Student: The target is a GIY-YIG domain-containing protein, and an antibody Fv is modelled against a site spanning its strands and helices.

The target sequence is: MHYFVYILLSKKDNKLYVGCSNDVSKRIKEHNSGKVFATKNRRPFVIIHTEEFENKTDAFNRERYLKSLWSARFKKKILEEYKQNSV

The starting Fv is: VH: EVQLVESGGGLVQPGGSLRLSCAASGFDLGYNSMHWVRQAPGKGLEWVSAIRNYEGLIYYADSVKGRFTISRDNSKNTLYLQMNSLRAEDTAVYYCARYTVSYNSFSLAFRVWGQGTLVTVSS VL: DIQMTQSPSSLSASVGDRVTITCQASQDISSYLNWYQQKPGKAPKLLIYDATSLQTGVPSRFSGSGSGTDFTFTISSLQPEDIATYYCQQDHSSRYTFGQGTKVEIK

Structure prediction before any mutation:
């Protein structure tokens, strides 16, 4: 079973959200339909980045890294690349 | 086991067209950053095109923009490169590559490559 | 686009020698630099990512250093199986570029 770490961009506040799921398509629909408490007031979201892992531990550790201040430079790069191509 | 297998290379005349395929196994192509990188005979590596992320953002090198089209079919887990208006300078081995992270990496890299498929553009 | 310049373009060394390859970026790319090995007739293989980090399964004789515009790749003790061309690649922009390559041969 594969796990995915994803980065969402809120079109409402232009800030990021990091999550992890084994079913990204379902999870994004939950975010955008208001079923996720943490994100319901920040809708709508688009996915700007995904990473696939073969095991849960690796995905969990990557999610923790991407939620930390240590990943700020990496997340900024991902966001700037998205903005350059979506305009 | 993660694997990429390119096909569709061959001999084609200038001005002609060719479609390359890259079959992926061991991962979901639709959630990964997928790239084409080419290498002319005796020359270095040249990045060609990418289709990235779930939303399918697409990028091209200036040398191929307007002539090449990257696409994917997620139901077949296959990446494509449609090459039109081919020129002699497009002669190269074309590699399919997955641009991704490992568990503890801070950056992306081309971590999985196919074996390559040769495209020869000659009169 | 960001130009990556490698030096030297080729070198010849003996087994056991220390080999050093340099890569210079046309602008500051922080640590966003990868190193690849390509053996004759094979696809490239990632060795070093983020300028200094060793990819899993890569022998410890390979190393990378540098940041900004100047980067160095080192083989501490050259082995016969290290005959290859080595490429740097910048990960700073979405329009990726590679150095022109350094061919390493055994005397």
């Amino acid at each position: 079973m594969h796990y995915f770490v994803y980065i969402l961009l809120s079109k409402k506040d232009n800030k990021l959200y990091v999550g992890c799921s084994n079913d990204v398509s379902k999870r994004i629909k939950e975010h955008n339909s208001g079923k996720v408490f943490a994100t319901k007031n920040r809708r709508p979201f688009v996915i700007i980045h995904t990473e696939e892992f073969e095991n849960k531990t690796d995905a969990f550790n990557r999610e923790r890294y991407l939620k930390s201040l240590w990943s700020a430079r990496f997340k900024k790069k991902i966001l700037e690349e998205y903005k350059q191509n979506s305009v | 086991e993660v694997q990429l297998v390119e096909s569709g290379g061959g001999l084609v005349q200038p001005g002609g067209s060719l479609r390359l395929s890259c079959a992926a196994s061991g991962f979901d192509l639709g959630y990964n950053s997928m790239h084409w990188v080419r290498q002319a005979p005796g020359k270095g590596l040249e990045w060609v095109s990418a289709i990235r992320n779930y939303e399918g953002l697409i990028y091209y090198a200036d040398s191929v923009k307007g002539r090449f089209t990257i696409s994917r079919d997620n139901s077949k887990n296959t990446l494509y490169l449609q090459m039109n208006s081919l020129r002699a300078e497009d002669t190269a081995v074309y590699y399919c590559a997955r641009y991704t992270v490992s568990y503890n990496s801070f950056s992306l890299a081309f971590r999985v490559w196919g074996q390559g498929t040769l495209v020869t553009v000659s009169s | 686009d960001i130009q990556m310049t490698q030096s030297p373009s080729s070198l010849s060394a003996s087994v056991g020698d220390r080999v050093t390859i340099t890569c210079q970026a046309s602008q500051d790319i922080s640590s966003y630099l990868n190193w690849y090995q390509q053996k004759p007739g094979k696809a490239p293989k990632l060795l070093i990512y983020d300028a200094t980090s060793l990819q899993t399964g890569v022998p410890s004789r390979f190393s990378g250093s540098g940041s900004g515009t100047d980067f160095t790749f080192t083989i501490s003790s050259l082995q016969p199986e290290d005959i290859a061309t080595y490429y740097c690649q910048q990960d700073h922009s979405s329009r990726y570029t590679f150095g022109q390559g350094t061919k390493v041969e055994i005397k």

How do they meet?

Tutor: Every structure and outcome here is computed, not measured. Numbering runs sequentially along each chain; antibody residues are marked heavy or light, and unmarked ones are the target's. The first two heavy loops follow the strand from I47 to E52, the third reaches R62, Y65 and F74, and the light chain meets R73 and K77. This design is our first reference.

Student: What does heavy Y59N do?

Tutor: Predicted binding is about the same, so the reference stays. The tyrosine rests against N85 and hydrogen-bonds to it, while the shorter asparagine only grazes it. That contact seems dispensable.

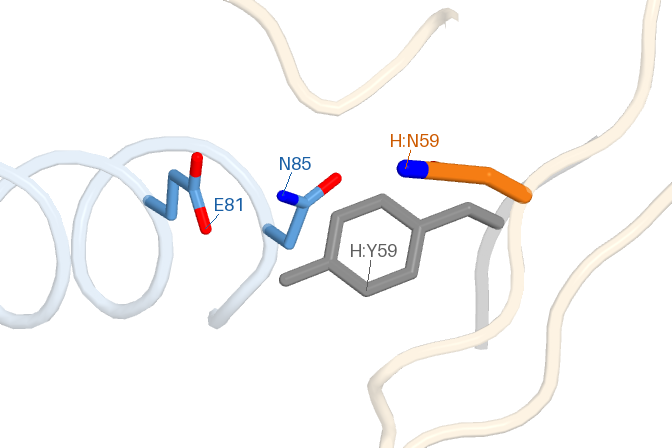
Heavy Y59N is shown near E81 and N85, with the old side chain gray, the new one orange and target residues blue. Each close-up shows one of several predicted models, with close polar atoms joined by dashes; the description keeps to bonds found in a majority of the models.

Student: And heavy E55D+V101I?

Tutor: This candidate comes out far behind in the prediction. Heavy E55 only brushes I47 in the reference, while heavy V101 sits against E51 and R62. The altered antibody cannot be placed reliably, so there are no new contacts to show which substitution is responsible.

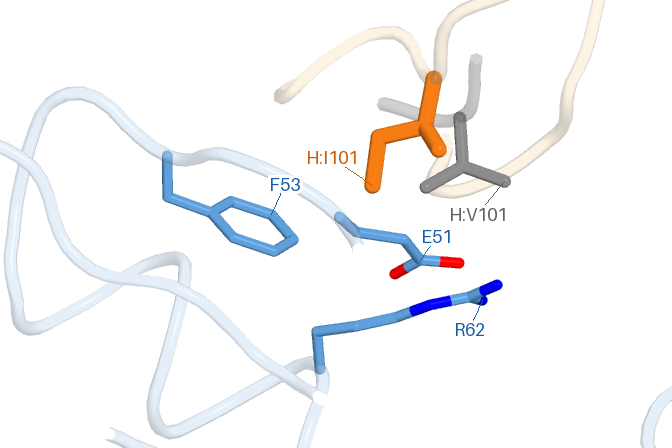
Heavy V101I is shown with E51, F53 and R62.

Student: What about heavy G26R+S107I?

Tutor: Predicted binding is weaker. Heavy position 26 skims H2 either way, and heavy position 107 loses its faint touch on F74. Heavy N53 trades its contacts with I48 for packing against T50, so the cost may be indirect.

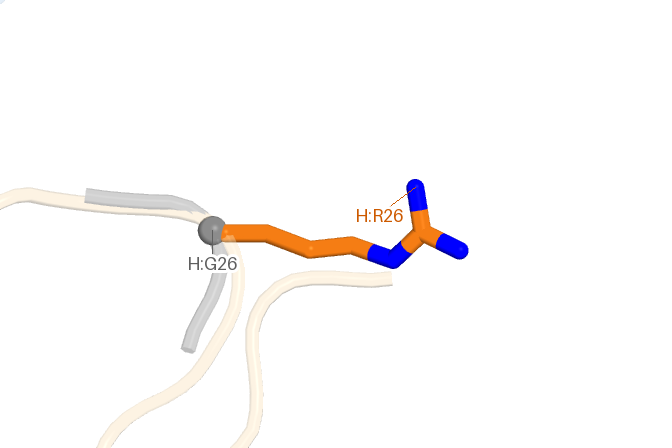
Heavy G26R is shown with no target residue close enough to draw.

Student: How does heavy S33R fare?

Tutor: It comes out ahead in the prediction and becomes the reference. The serine has no stable contact, whereas arginine hydrogen-bonds to H49 and forms a salt bridge with E81. Its length and positive charge probably let it link the strand to the acidic helix residue. Elsewhere, light D50 gains a salt bridge with R73, and heavy R52 replaces heavy N53 in bonding to the I48 backbone.

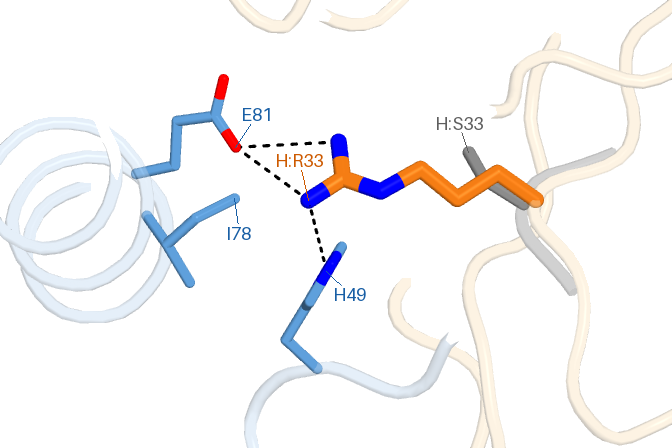
Heavy S33R is shown with H49, I78 and E81.

Student: What happens with heavy L57I?

Tutor: The prediction is level, and the leucine stays. Isoleucine settles against Y82 and N85, which leucine only grazes in this reference, but the closer fit brings no evident benefit.

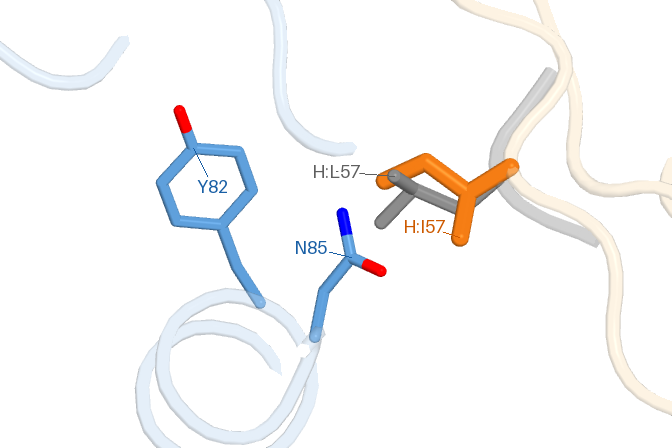
Heavy L57I is shown beside Y82 and N85.

Student: And heavy F27R?

Tutor: Predicted binding is much weaker. Phenylalanine hardly touches H2 and E52, while arginine gains a salt bridge with E54. However, heavy D28 loses its backbone hydrogen bond to E52, heavy R52 its bond to I48, and heavy V101 its packing against R62. The ring may support the loop's shape from within.

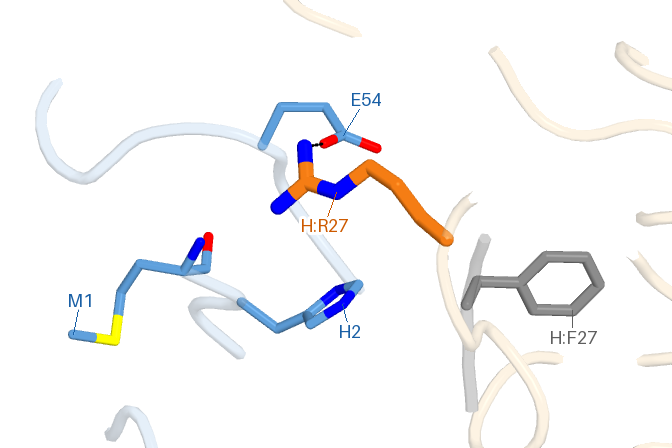
Heavy F27R is shown with M1, H2 and E54, the old binder laid onto the new pose.

Student: What does heavy M34I give?

Tutor: Essentially unchanged predicted binding, so it is not kept. Neither side chain holds a target contact. The heavy R52 bond to I48 and heavy Y103 packing against F53 disappear without apparent cost.

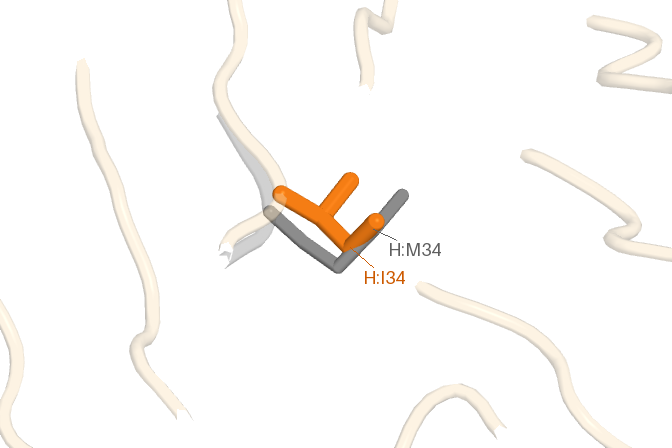
Heavy M34I is shown with no target residue in drawing range.

Student: How about heavy V101W+F106Y?

Tutor: It falls far behind in the prediction. Tryptophan keeps valine's contacts with E51 and R62 and adds F53, while the ring at heavy position 106 moves from Y65 to R73. Heavy S105 loses its backbone hydrogen bond to R62. Extra bulk may displace the loop, though neither substitution can be blamed individually.

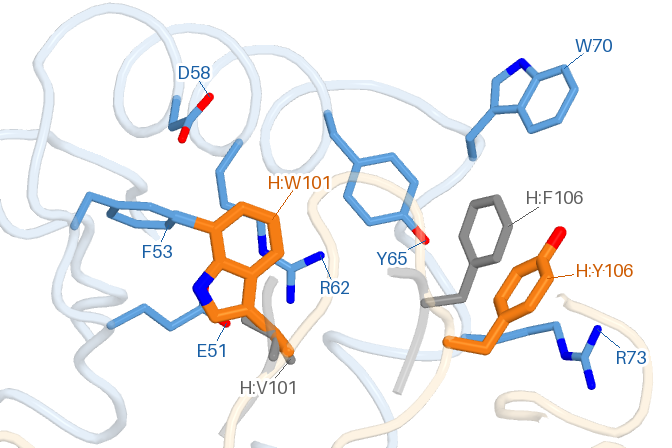
Heavy V101W+F106Y is shown with residues including E51, F53, R62, Y65 and R73.

Student: And heavy R52L+S102R?

Tutor: Predicted binding is stronger, making this the reference. Heavy position 52 gives up its salt bridge with E81 and its bond to the I48 backbone, and leucine lies against E81 instead. Heavy R102 only brushes F53 and R62, much as serine brushes F53. New packing appears between heavy R33 and H49, heavy L57 and Y82, and heavy Y59 and E81. With heavy R33 already pairing with E81, a second arginine may be unnecessary there, but the credit belongs to both substitutions together.

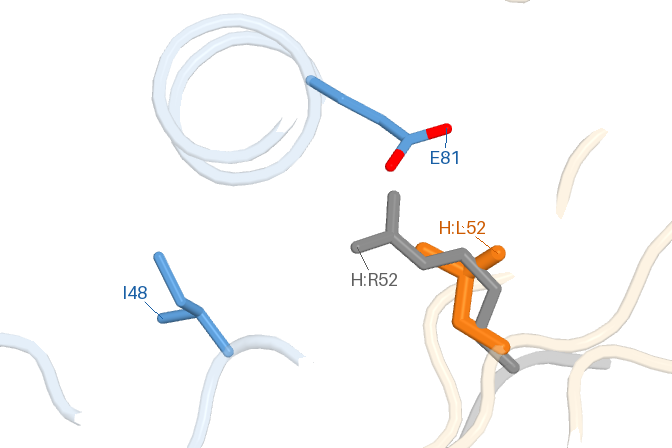
Heavy R52L is shown with I48 and E81.

Student: What about heavy Y103G + light H92Y?

Tutor: That candidate comes out behind in the prediction. Glycine removes the ring that rests on D58, although its backbone bonds to R62. Light position 92 remains marginal at K77, and light Y96 loses a hydrogen bond to E81. Lost packing, a floppier loop or the light substitution could each contribute.

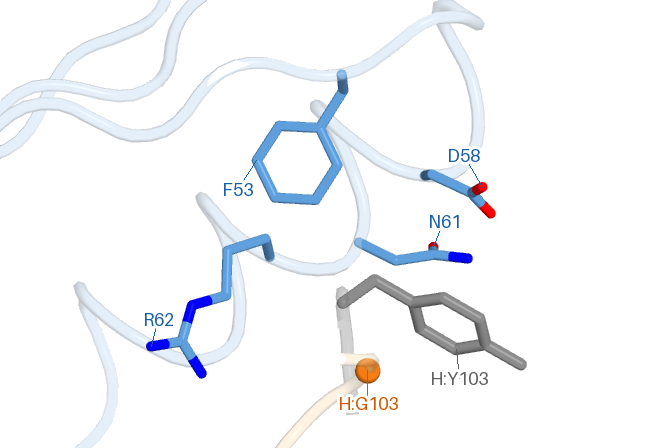
Heavy Y103G is shown with F53, D58, N61 and R62.

Student: And heavy Y103W+L108P?

Tutor: Predicted binding is weaker. Tryptophan keeps D58 and adds N61 and R62, and proline touches F74 as leucine does. Yet the hydrogen bonds from heavy R33 to H49 and light Y96 to E81 vanish, perhaps outweighing the added surface.

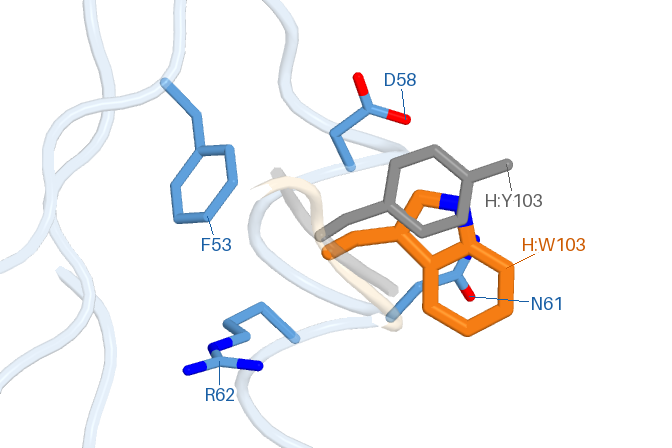
Heavy Y103W is shown with F53, D58, N61 and R62.

Student: What comes of heavy Y31R+R33Y?

Tutor: Much weaker predicted binding. In the reference, heavy Y31 nestles against F4, V24 and T50, and heavy R33 engages H49 and E81. This candidate has no trustworthy modelled placement, so I can only infer that a charge suits the largely nonpolar patch poorly and that tyrosine cannot replace the salt bridge.

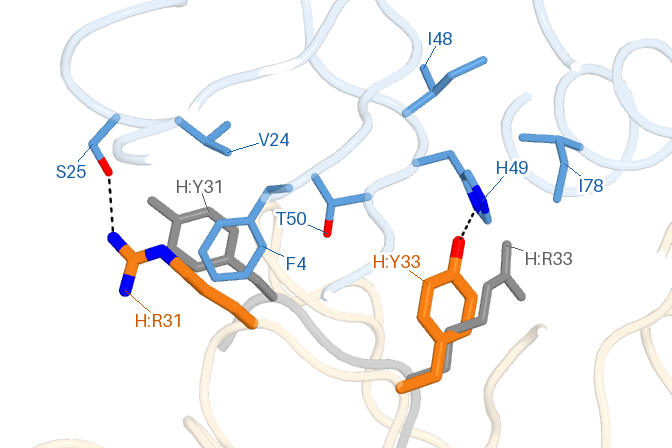
Heavy Y31R+R33Y is shown with residues including F4, V24, H49 and T50.

Student: How does heavy R33S+L52S do?

Tutor: It ends up far behind in the prediction. Neither small serine keeps a stable hold on the target, so their predecessors' contacts with H49 and E81 go. Heavy Y59 and light Y96 also release E81, suggesting that these contacts depend on one another.

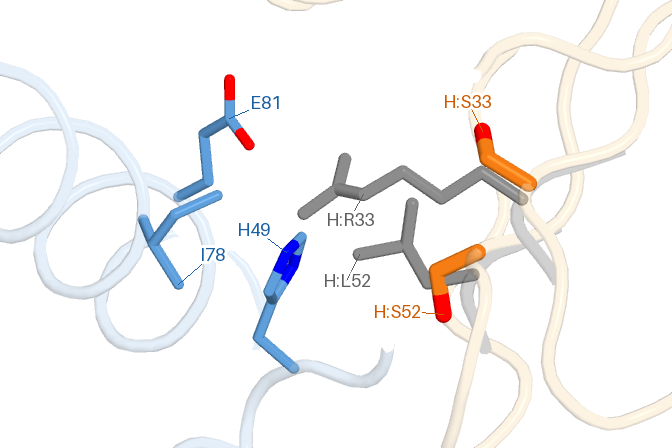
Heavy R33S+L52S is shown with H49, I78 and E81.

Student: And heavy Y59F?

Tutor: The prediction barely moves, and the reference stays. Without the hydroxyl, the ring still lies against E81 but loses N85. As with asparagine here, the N85 hydrogen bond appears to matter little.

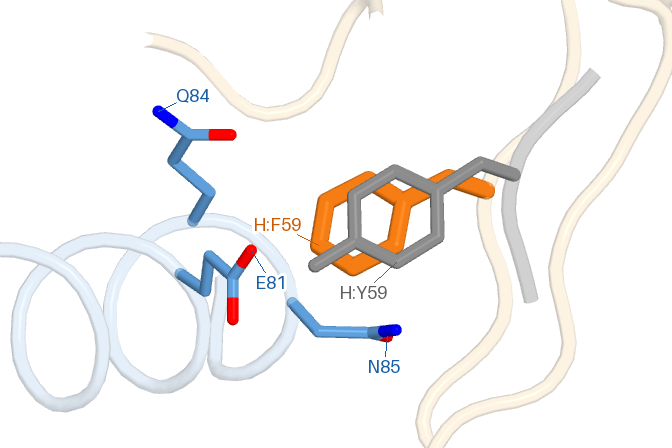
Heavy Y59F is shown with E81, Q84 and N85.

Student: What about heavy R33S alone?

Tutor: Predicted binding is weaker. Serine loses H49 and E81, and heavy L52, heavy Y59 and light Y96 all let go of E81 too. This isolates the arginine, which seems to organize that cluster. The drop is smaller than with both serines, so heavy L52 probably contributes something of its own.

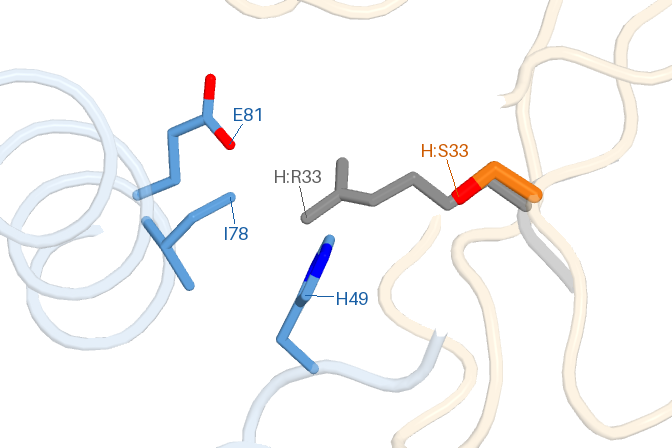
Heavy R33S is shown with H49, I78 and E81.

Student: And heavy F27R on the present reference?

Tutor: It comes out far behind in the prediction. Arginine merely grazes E52, as phenylalanine does, and forms no salt bridge this time. Heavy D28 again loses its bond to E52, and heavy N53 loses its bonds to T50, which fits a structural role for the ring.

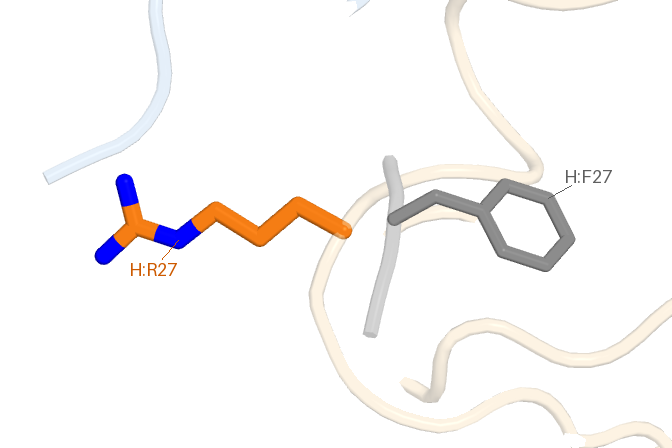
Heavy F27R is shown with the old binder laid onto the new pose and no target residue close enough to draw.

Student: Which design is best overall?

Tutor: The one carrying heavy S33R+R52L+S102R. Its predicted binding is much stronger than the starting design's, and its interface is modelled with confidence.

Its sequence is: VH: EVQLVESGGGLVQPGGSLRLSCAASGFDLGYNRMHWVRQAPGKGLEWVSAILNYEGLIYYADSVKGRFTISRDNSKNTLYLQMNSLRAEDTAVYYCARYTVRYNSFSLAFRVWGQGTLVTVSS VL: DIQMTQSPSSLSASVGDRVTITCQASQDISSYLNWYQQKPGKAPKLLIYDATSLQTGVPSRFSGSGSGTDFTFTISSLQPEDIATYYCQQDHSSRYTFGQGTKVEIK

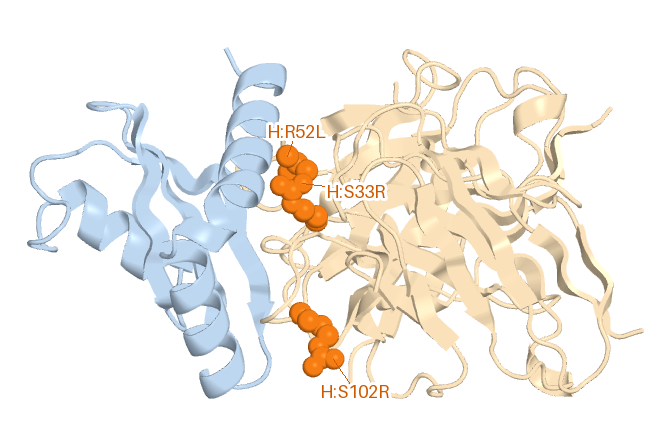
The whole final complex is shown with the target pale blue, the binder pale orange and side chains that differ from the start as orange spheres.

Student: What does this target want from a binder?

Tutor: Most clearly, the predictions favor a long, positive side chain at heavy position 33, reaching H49 and E81. Alongside that arginine, they favor nonpolar heavy L52 and heavy R102, supported as a pair.

The modelled interface also rests on aromatic heavy Y31 against F4 and V24, compact heavy V101 against E51 and R62, and heavy Y103, F106 and L108 against D58, Y65 and F74 respectively. Those positions change only in double substitutions, so their individual needs are less certain. Acidic light D91 pairs with K77, and light Y96 bonds to E81.

Heavy positions 34, 57 and 59 tolerate the substitutions tried. The predictions argue against putting arginine in place of heavy F27, shrinking heavy R33 and L52 to serine, or gaining contacts in the third heavy loop at the expense of existing hydrogen bonds.